Editing an antibody against a Flavobacteriales protein

An aspartate on a loop marks this binding site, with an arginine-bearing helix nearby. The target is a mannosyl-glycoprotein endo-beta-N-acetylglucosamidase-like domain-containing protein from Flavobacteriales, possibly just one domain of it. The binder is an antibody Fv with a heavy chain (HC) and a light chain (LC). Every structure and effect on binding described here comes from computation rather than experiment.

Target: MRVWILFLTILWVLPSYAGDTIKAAEDNQVPELTIANVKKVLKEEKILFPEIVLRQAITETGWFKCTNCSLSRNNIFGFYYKKKYLVFDNWVECVRYYKRWQGRHYVNGDYYAFLKKVGYATNPRYIEDLKAIKLDKK

Starting antibody: VH: EVQLVQSGAEVKKPGESLRISCKGSGYDFTKFSITWVRQMPGKGLEWMGRIITKLLYTNYSPSFQGHVTISADKSISTAYLQWSSLKASDTAMYYCARNISRRSSVLAYWGQGTLVTVSS VL: DIQMTQSPSSLSASVGDRVTITCRASQSVGNYLNWYQQKPGKAPKLLIYAASKLQSGVPSRFSGSGSGTDFTLTISSLQPEDFATYYCQQNVVGEPQTFGQGTKVEIK

Numbering runs sequentially along each chain, and residues without an HC or LC label belong to the target. Initially, HC Ser33, Arg50, Ile52 and Tyr57 gather around the target's Val87 and Asp89. CDR-H3 reaches Gln29, Glu44, Asn90 and Arg96, while LC Gln27, Val92 and Glu95 meet Arg100. Each mutant is compared with the parent sequence, meaning the best design so far.

1. HC Arg50 to Leu is predicted to be strongly deleterious. In CDR-H2, the arginine forms a salt bridge with Asp89 and a hydrogen bond to the Val87 backbone. Leucine can supply neither, which probably explains why the mutant has no reliable docked position. Arginine stays.

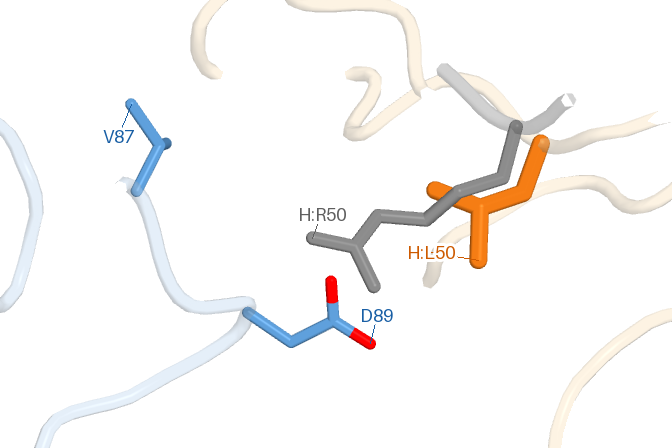
HC Arg50 to Leu beside Val87 and Asp89, with the old side chain gray, the new one orange and target residues blue. Here and below, any dashes link polar atoms that lie close in one sampled model; the text counts only contacts that most of the models share.

2. LC Glu95 to Asp, in CDR-L3, is predicted to be neutral. The shorter acid gives up the salt bridge to Arg100, while the LC Val93 backbone gains a hydrogen bond to that arginine. The exchange may roughly balance, and the parent sequence keeps glutamate.

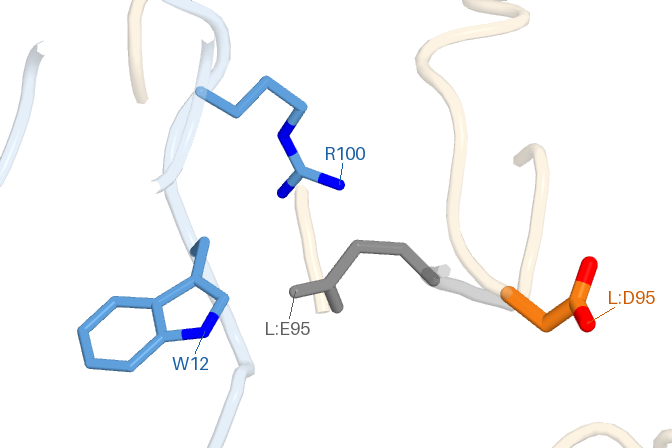
LC Glu95 to Asp, shown with Trp12 and Arg100.

3. Changing LC Asn31 to Gly leaves predicted binding about the same. Neither residue touches the target consistently from this CDR-L1 position, so removing the side chain appears to cost little. The edit is not carried forward.

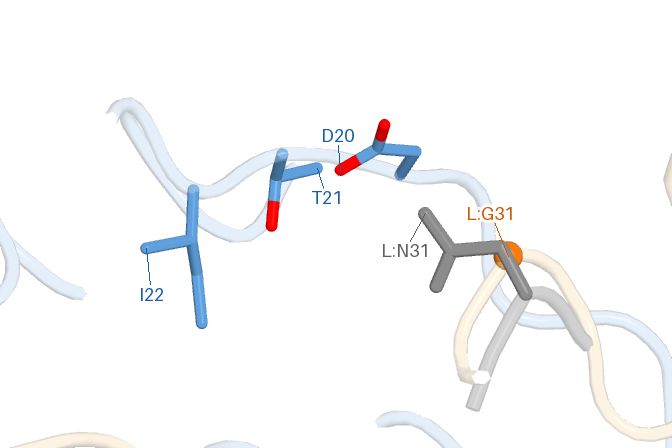
LC Asn31 to Gly, shown with Asp20, Thr21 and Ile22.

4. LC Gly30 to Leu is expected neither to help nor to hurt. This CDR-L1 glycine has no stable contact, and leucine finds none either. The added hydrophobic bulk seems tolerated but unused, so the parent sequence stands.

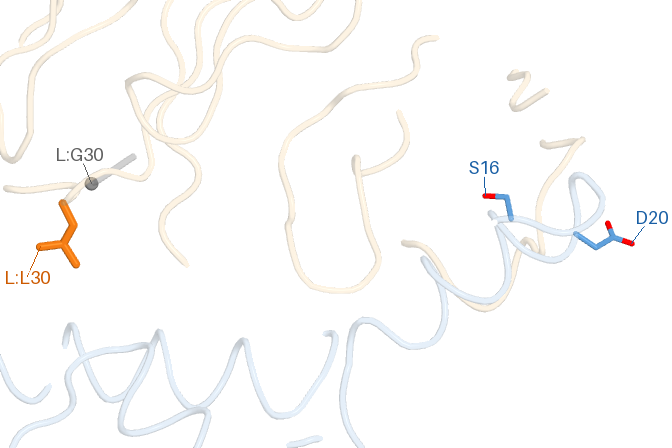
LC Gly30 to Leu, shown with Ser16 and Asp20.

5. With HC Tyr57 to Val, the antibody is much less likely to bind, by the model. The CDR-H2 tyrosine rests against Val87, and without it the complex cannot be placed with confidence. Valine is hydrophobic but probably too short to replace the ring's packing surface. Tyrosine is retained.

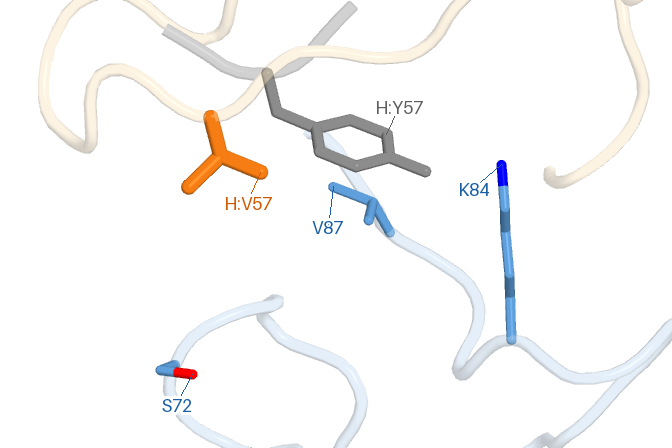
HC Tyr57 to Val, shown with Ser72, Lys84 and Val87.

6. HC Ile52 to Arg is expected to hurt badly. This CDR-H2 isoleucine lies against Val87 and Asp89, and the mutant yields no dependable binding geometry. Although a positive charge might seem suited to Asp89, a long arginine may crowd the spot and repel nearby HC Arg50. The edit is dropped.

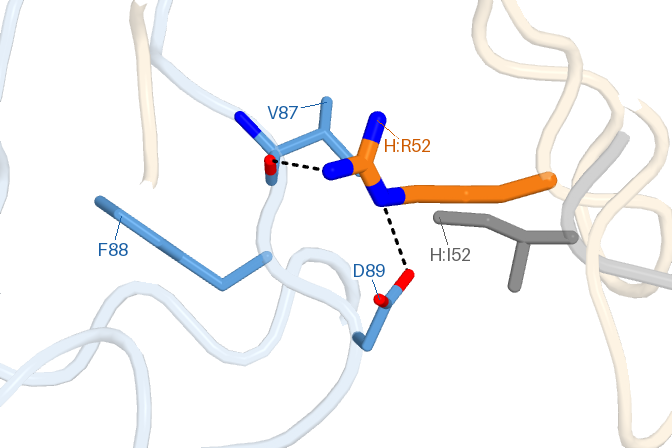
HC Ile52 to Arg, shown with Val87, Phe88 and Asp89.

7. For LC Gln27 to Leu, the prediction is neutral. The hydrogen bond from this CDR-L1 residue to Arg100 disappears, the antibody shifts, and LC Glu95 loses its salt bridge too. Nothing in the contacts shows what compensates, so these interactions may be dispensable. Glutamine stays.

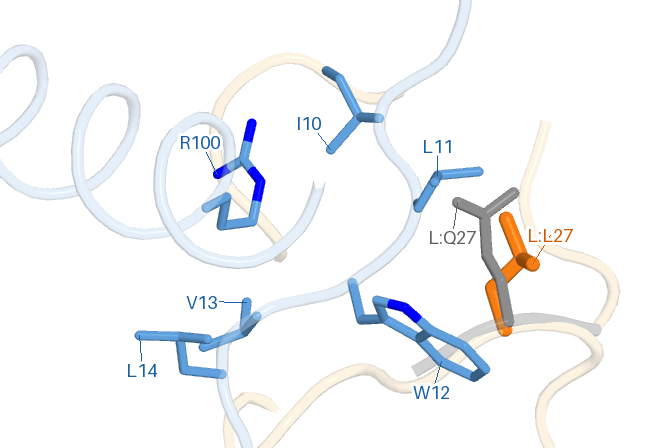
LC Gln27 to Leu, shown with Trp12, Leu14 and Arg100.

8. HC Ser33 to Asp, in CDR-H1, is predicted to be highly deleterious. Serine hydrogen-bonds to Asp89, whereas the new aspartate would set one negative charge against another. That repulsion plausibly accounts for the lack of a trustworthy model of the complex, and the edit is discarded.

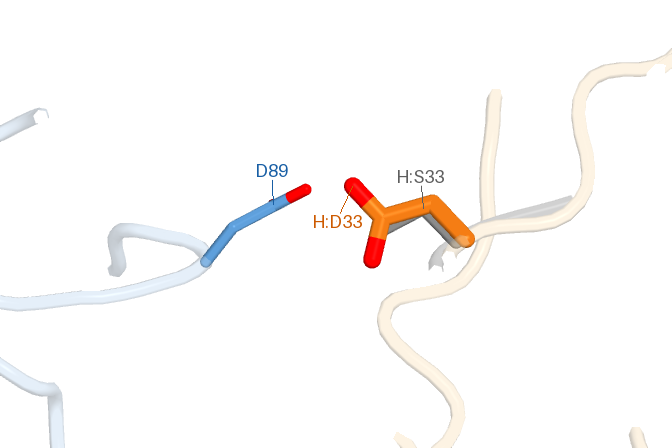
HC Ser33 to Asp beside Asp89, with the mutant laid onto the parent sequence's pose.

9. LC Val29 to Arg makes binding far less likely, by the model. The valine has no lasting target contact, yet the mutant's placement becomes uncertain, so lost contacts cannot explain the result. This position often supports the CDR-L1 loop from inside, where a large charged residue could be disruptive. Valine remains.

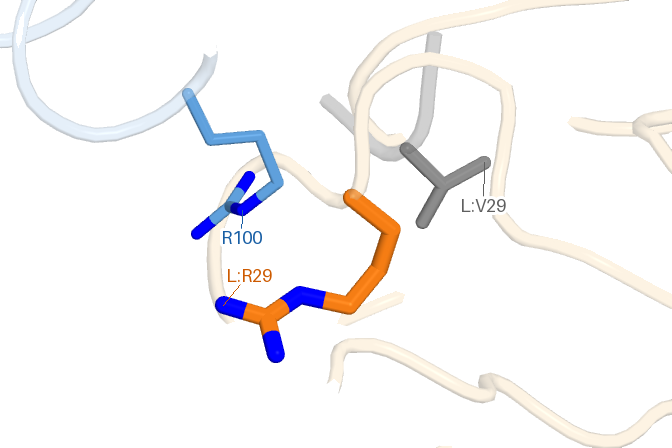
LC Val29 to Arg, shown with Arg100.

10. LC Gly30 to Asp is predicted to be beneficial. Where glycine had no partner, aspartate forms a salt bridge with Arg100. The antibody shifts, bringing HC Ser101 against Asp27 and Asn28 and releasing LC Glu95 from Arg100. Since leucine here was neutral, charge is a likelier cause than added bulk. This mutant becomes the parent sequence.

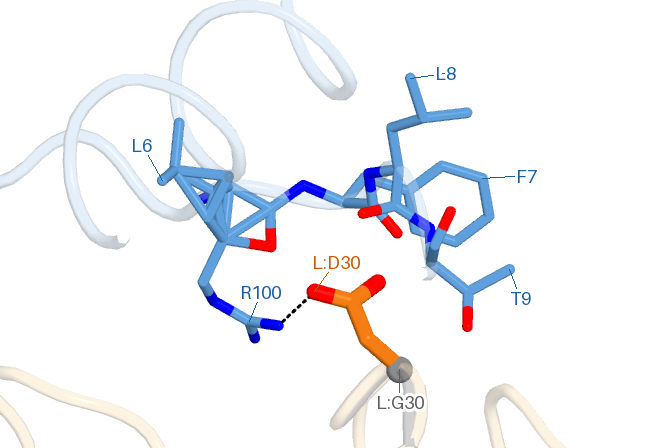
LC Gly30 to Asp with Phe7, Leu8 and Arg100, the previous antibody laid onto the new pose.

11. LC Val92 to Phe is expected to hurt severely. The CDR-L3 valine sits against Arg100, and with phenylalanine no convincing arrangement of the complex emerges. The ring may be too large for the space beside that arginine, so valine is kept.

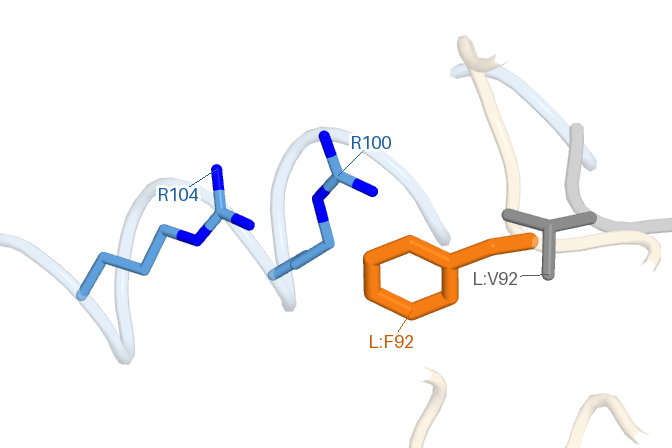
LC Val92 to Phe, shown with Arg100 and Arg104.

12. LC Ser28 to Thr comes out neutral in the prediction. Both residues hydrogen-bond to Arg100 through the CDR-L1 backbone, an interaction that needs no particular side-chain group. As the pose shifts, HC Arg102 gains a hydrogen bond to Gln29 but leaves Asn28, and HC Ser101 leaves Asp27. The parent sequence keeps serine.

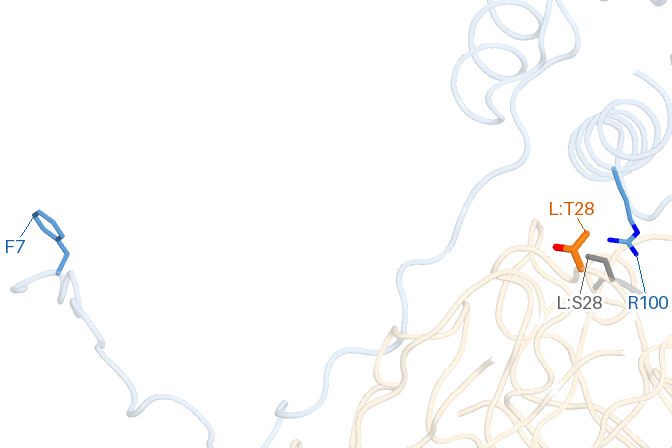
LC Ser28 to Thr, shown with Phe7 and Arg100.

13. HC Ile52 to Asn is expected to make little difference. Packing against Asp89 gives way to a hydrogen bond with it. Taken with the arginine mutant, this suggests that the position accepts a modestly sized, uncharged residue, whether polar or hydrophobic. Isoleucine stays.

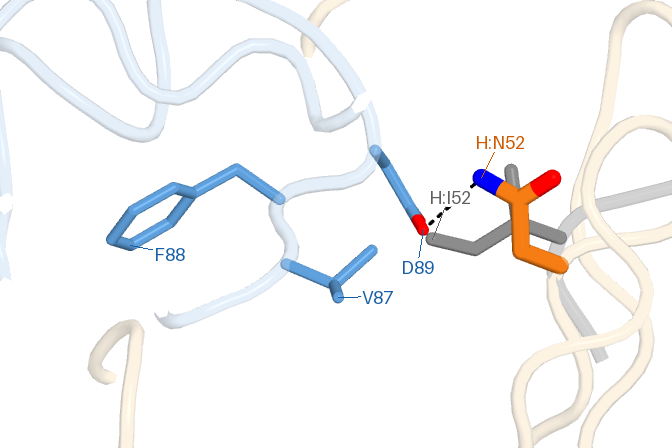
HC Ile52 to Asn, shown with Val87, Phe88 and Asp89.

14. LC Tyr32 to Glu is predicted to be strongly beneficial. The CDR-L1 tyrosine only grazes Arg96, whereas glutamate forms a salt bridge with it. The antibody also resettles: HC Lys31 pairs with Asp27, and HC Arg102 packs against Gln29 and makes a backbone hydrogen bond to it. HC Ser101 leaves Asp27, and both it and HC Arg102 leave Asn28. The new charge pairs probably outweigh that lost packing. Glutamate joins LC Asp30 in the parent sequence.

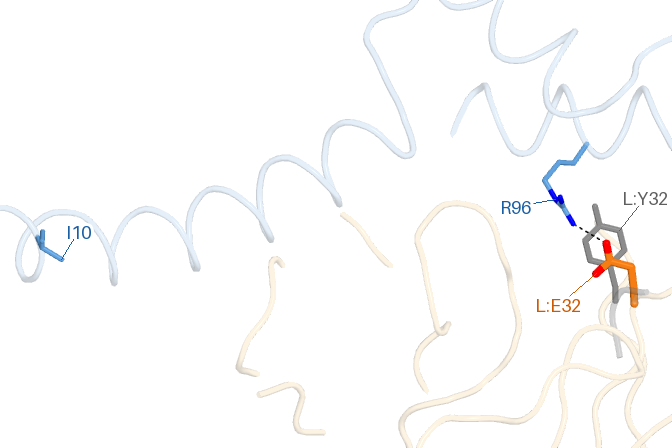
LC Tyr32 to Glu, shown with Ile10 and Arg96.

15. HC Ser105 to Gln is expected to help. Serine makes no regular target contact from this CDR-H3 position, but the longer glutamine reaches Glu93 and hydrogen-bonds to it. That reach seems to be worth the accompanying loss of the bond between HC Ser33 and Asp89. The edit is carried into the parent sequence.

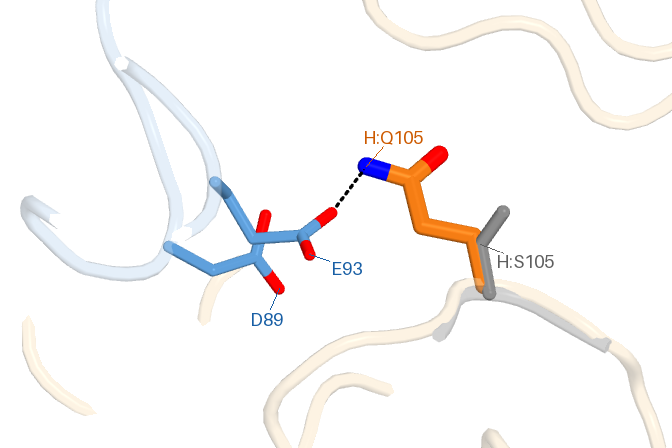
HC Ser105 to Gln, shown with Asp89 and Glu93.

16. HC Arg103 to Tyr leaves the antibody much less likely to bind, by the model. Tyrosine preserves this CDR-H3 residue's packing on Val92 and backbone bond to Arg96, and hydrogen-bonds to the Gln29 backbone, but the salt bridges to Glu44 and Glu45 vanish. The pose moves, separating HC Lys31 from Asp27 and HC Phe32 from Glu26 and breaking the HC Arg102 backbone bond to Gln29. HC Ser33 regains Asp89 and LC Asp30 packs against Arg100, apparently too little to offset the lost charge pairing. Arginine is retained.

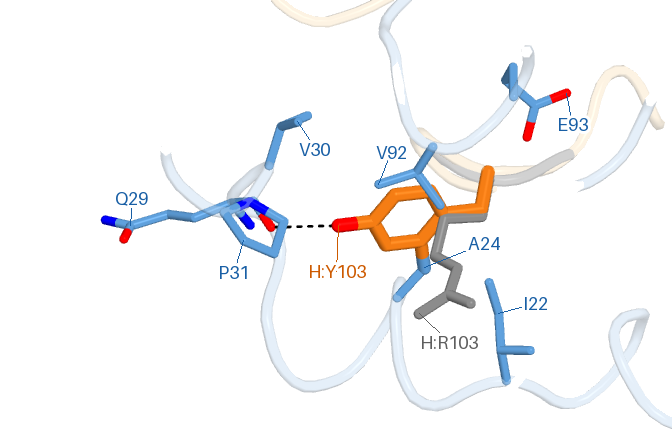
HC Arg103 to Tyr with Gln29, Val30 and Val92, the previous antibody laid onto the new pose.

The best design overall is mutant 15, which combines LC Gly30 to Asp, LC Tyr32 to Glu and HC Ser105 to Gln. Its interface is modelled with confidence, and it is predicted to bind far better than the starting antibody.

Final antibody: VH: EVQLVQSGAEVKKPGESLRISCKGSGYDFTKFSITWVRQMPGKGLEWMGRIITKLLYTNYSPSFQGHVTISADKSISTAYLQWSSLKASDTAMYYCARNISRRSQVLAYWGQGTLVTVSS VL: DIQMTQSPSSLSASVGDRVTITCRASQSVDNELNWYQQKPGKAPKLLIYAASKLQSGVPSRFSGSGSGTDFTLTISSLQPEDFATYYCQQNVVGEPQTFGQGTKVEIK

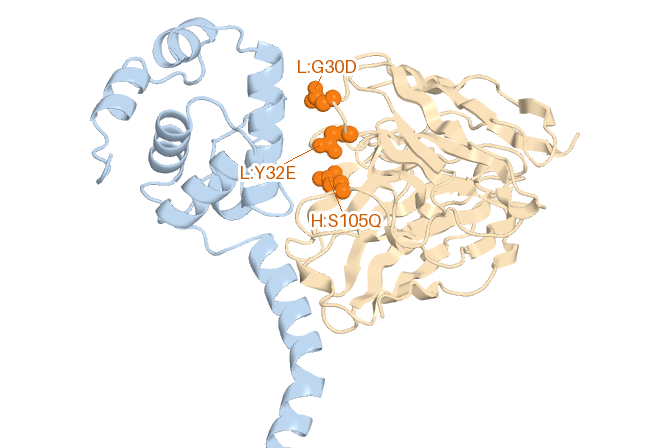
The whole final complex, with the target pale blue, the antibody pale orange and side chains that differ from the start as orange spheres.

The predictions favor a binder that matches this target's charges patch by patch. On the basic helix, Arg100 and Arg96 are best met by acids at LC 30 and LC 32, with a compact valine at LC 92 beside Arg100. The acidic patches favor arginines, at HC 50 for Asp89 and HC 103 for Glu44 and Glu45. Val87 favors the broad ring of HC Tyr57, and Glu93 a long hydrogen-bonding side chain such as glutamine at HC 105. HC Lys31, Phe32 and Arg102 complete the modelled interface along the stretch from Glu26 to Val30, and LC Val93 covers Phe88 and Tyr97, though these were not edited.

The tested changes at LC 27, 28, 31 and 95, and asparagine at HC 52, make little predicted difference. The predictions argue against removing the arginine at HC 50 or HC 103, shrinking HC Tyr57, placing an acid at HC 33 next to Asp89, or putting large side chains at HC 52, LC 29 or LC 92.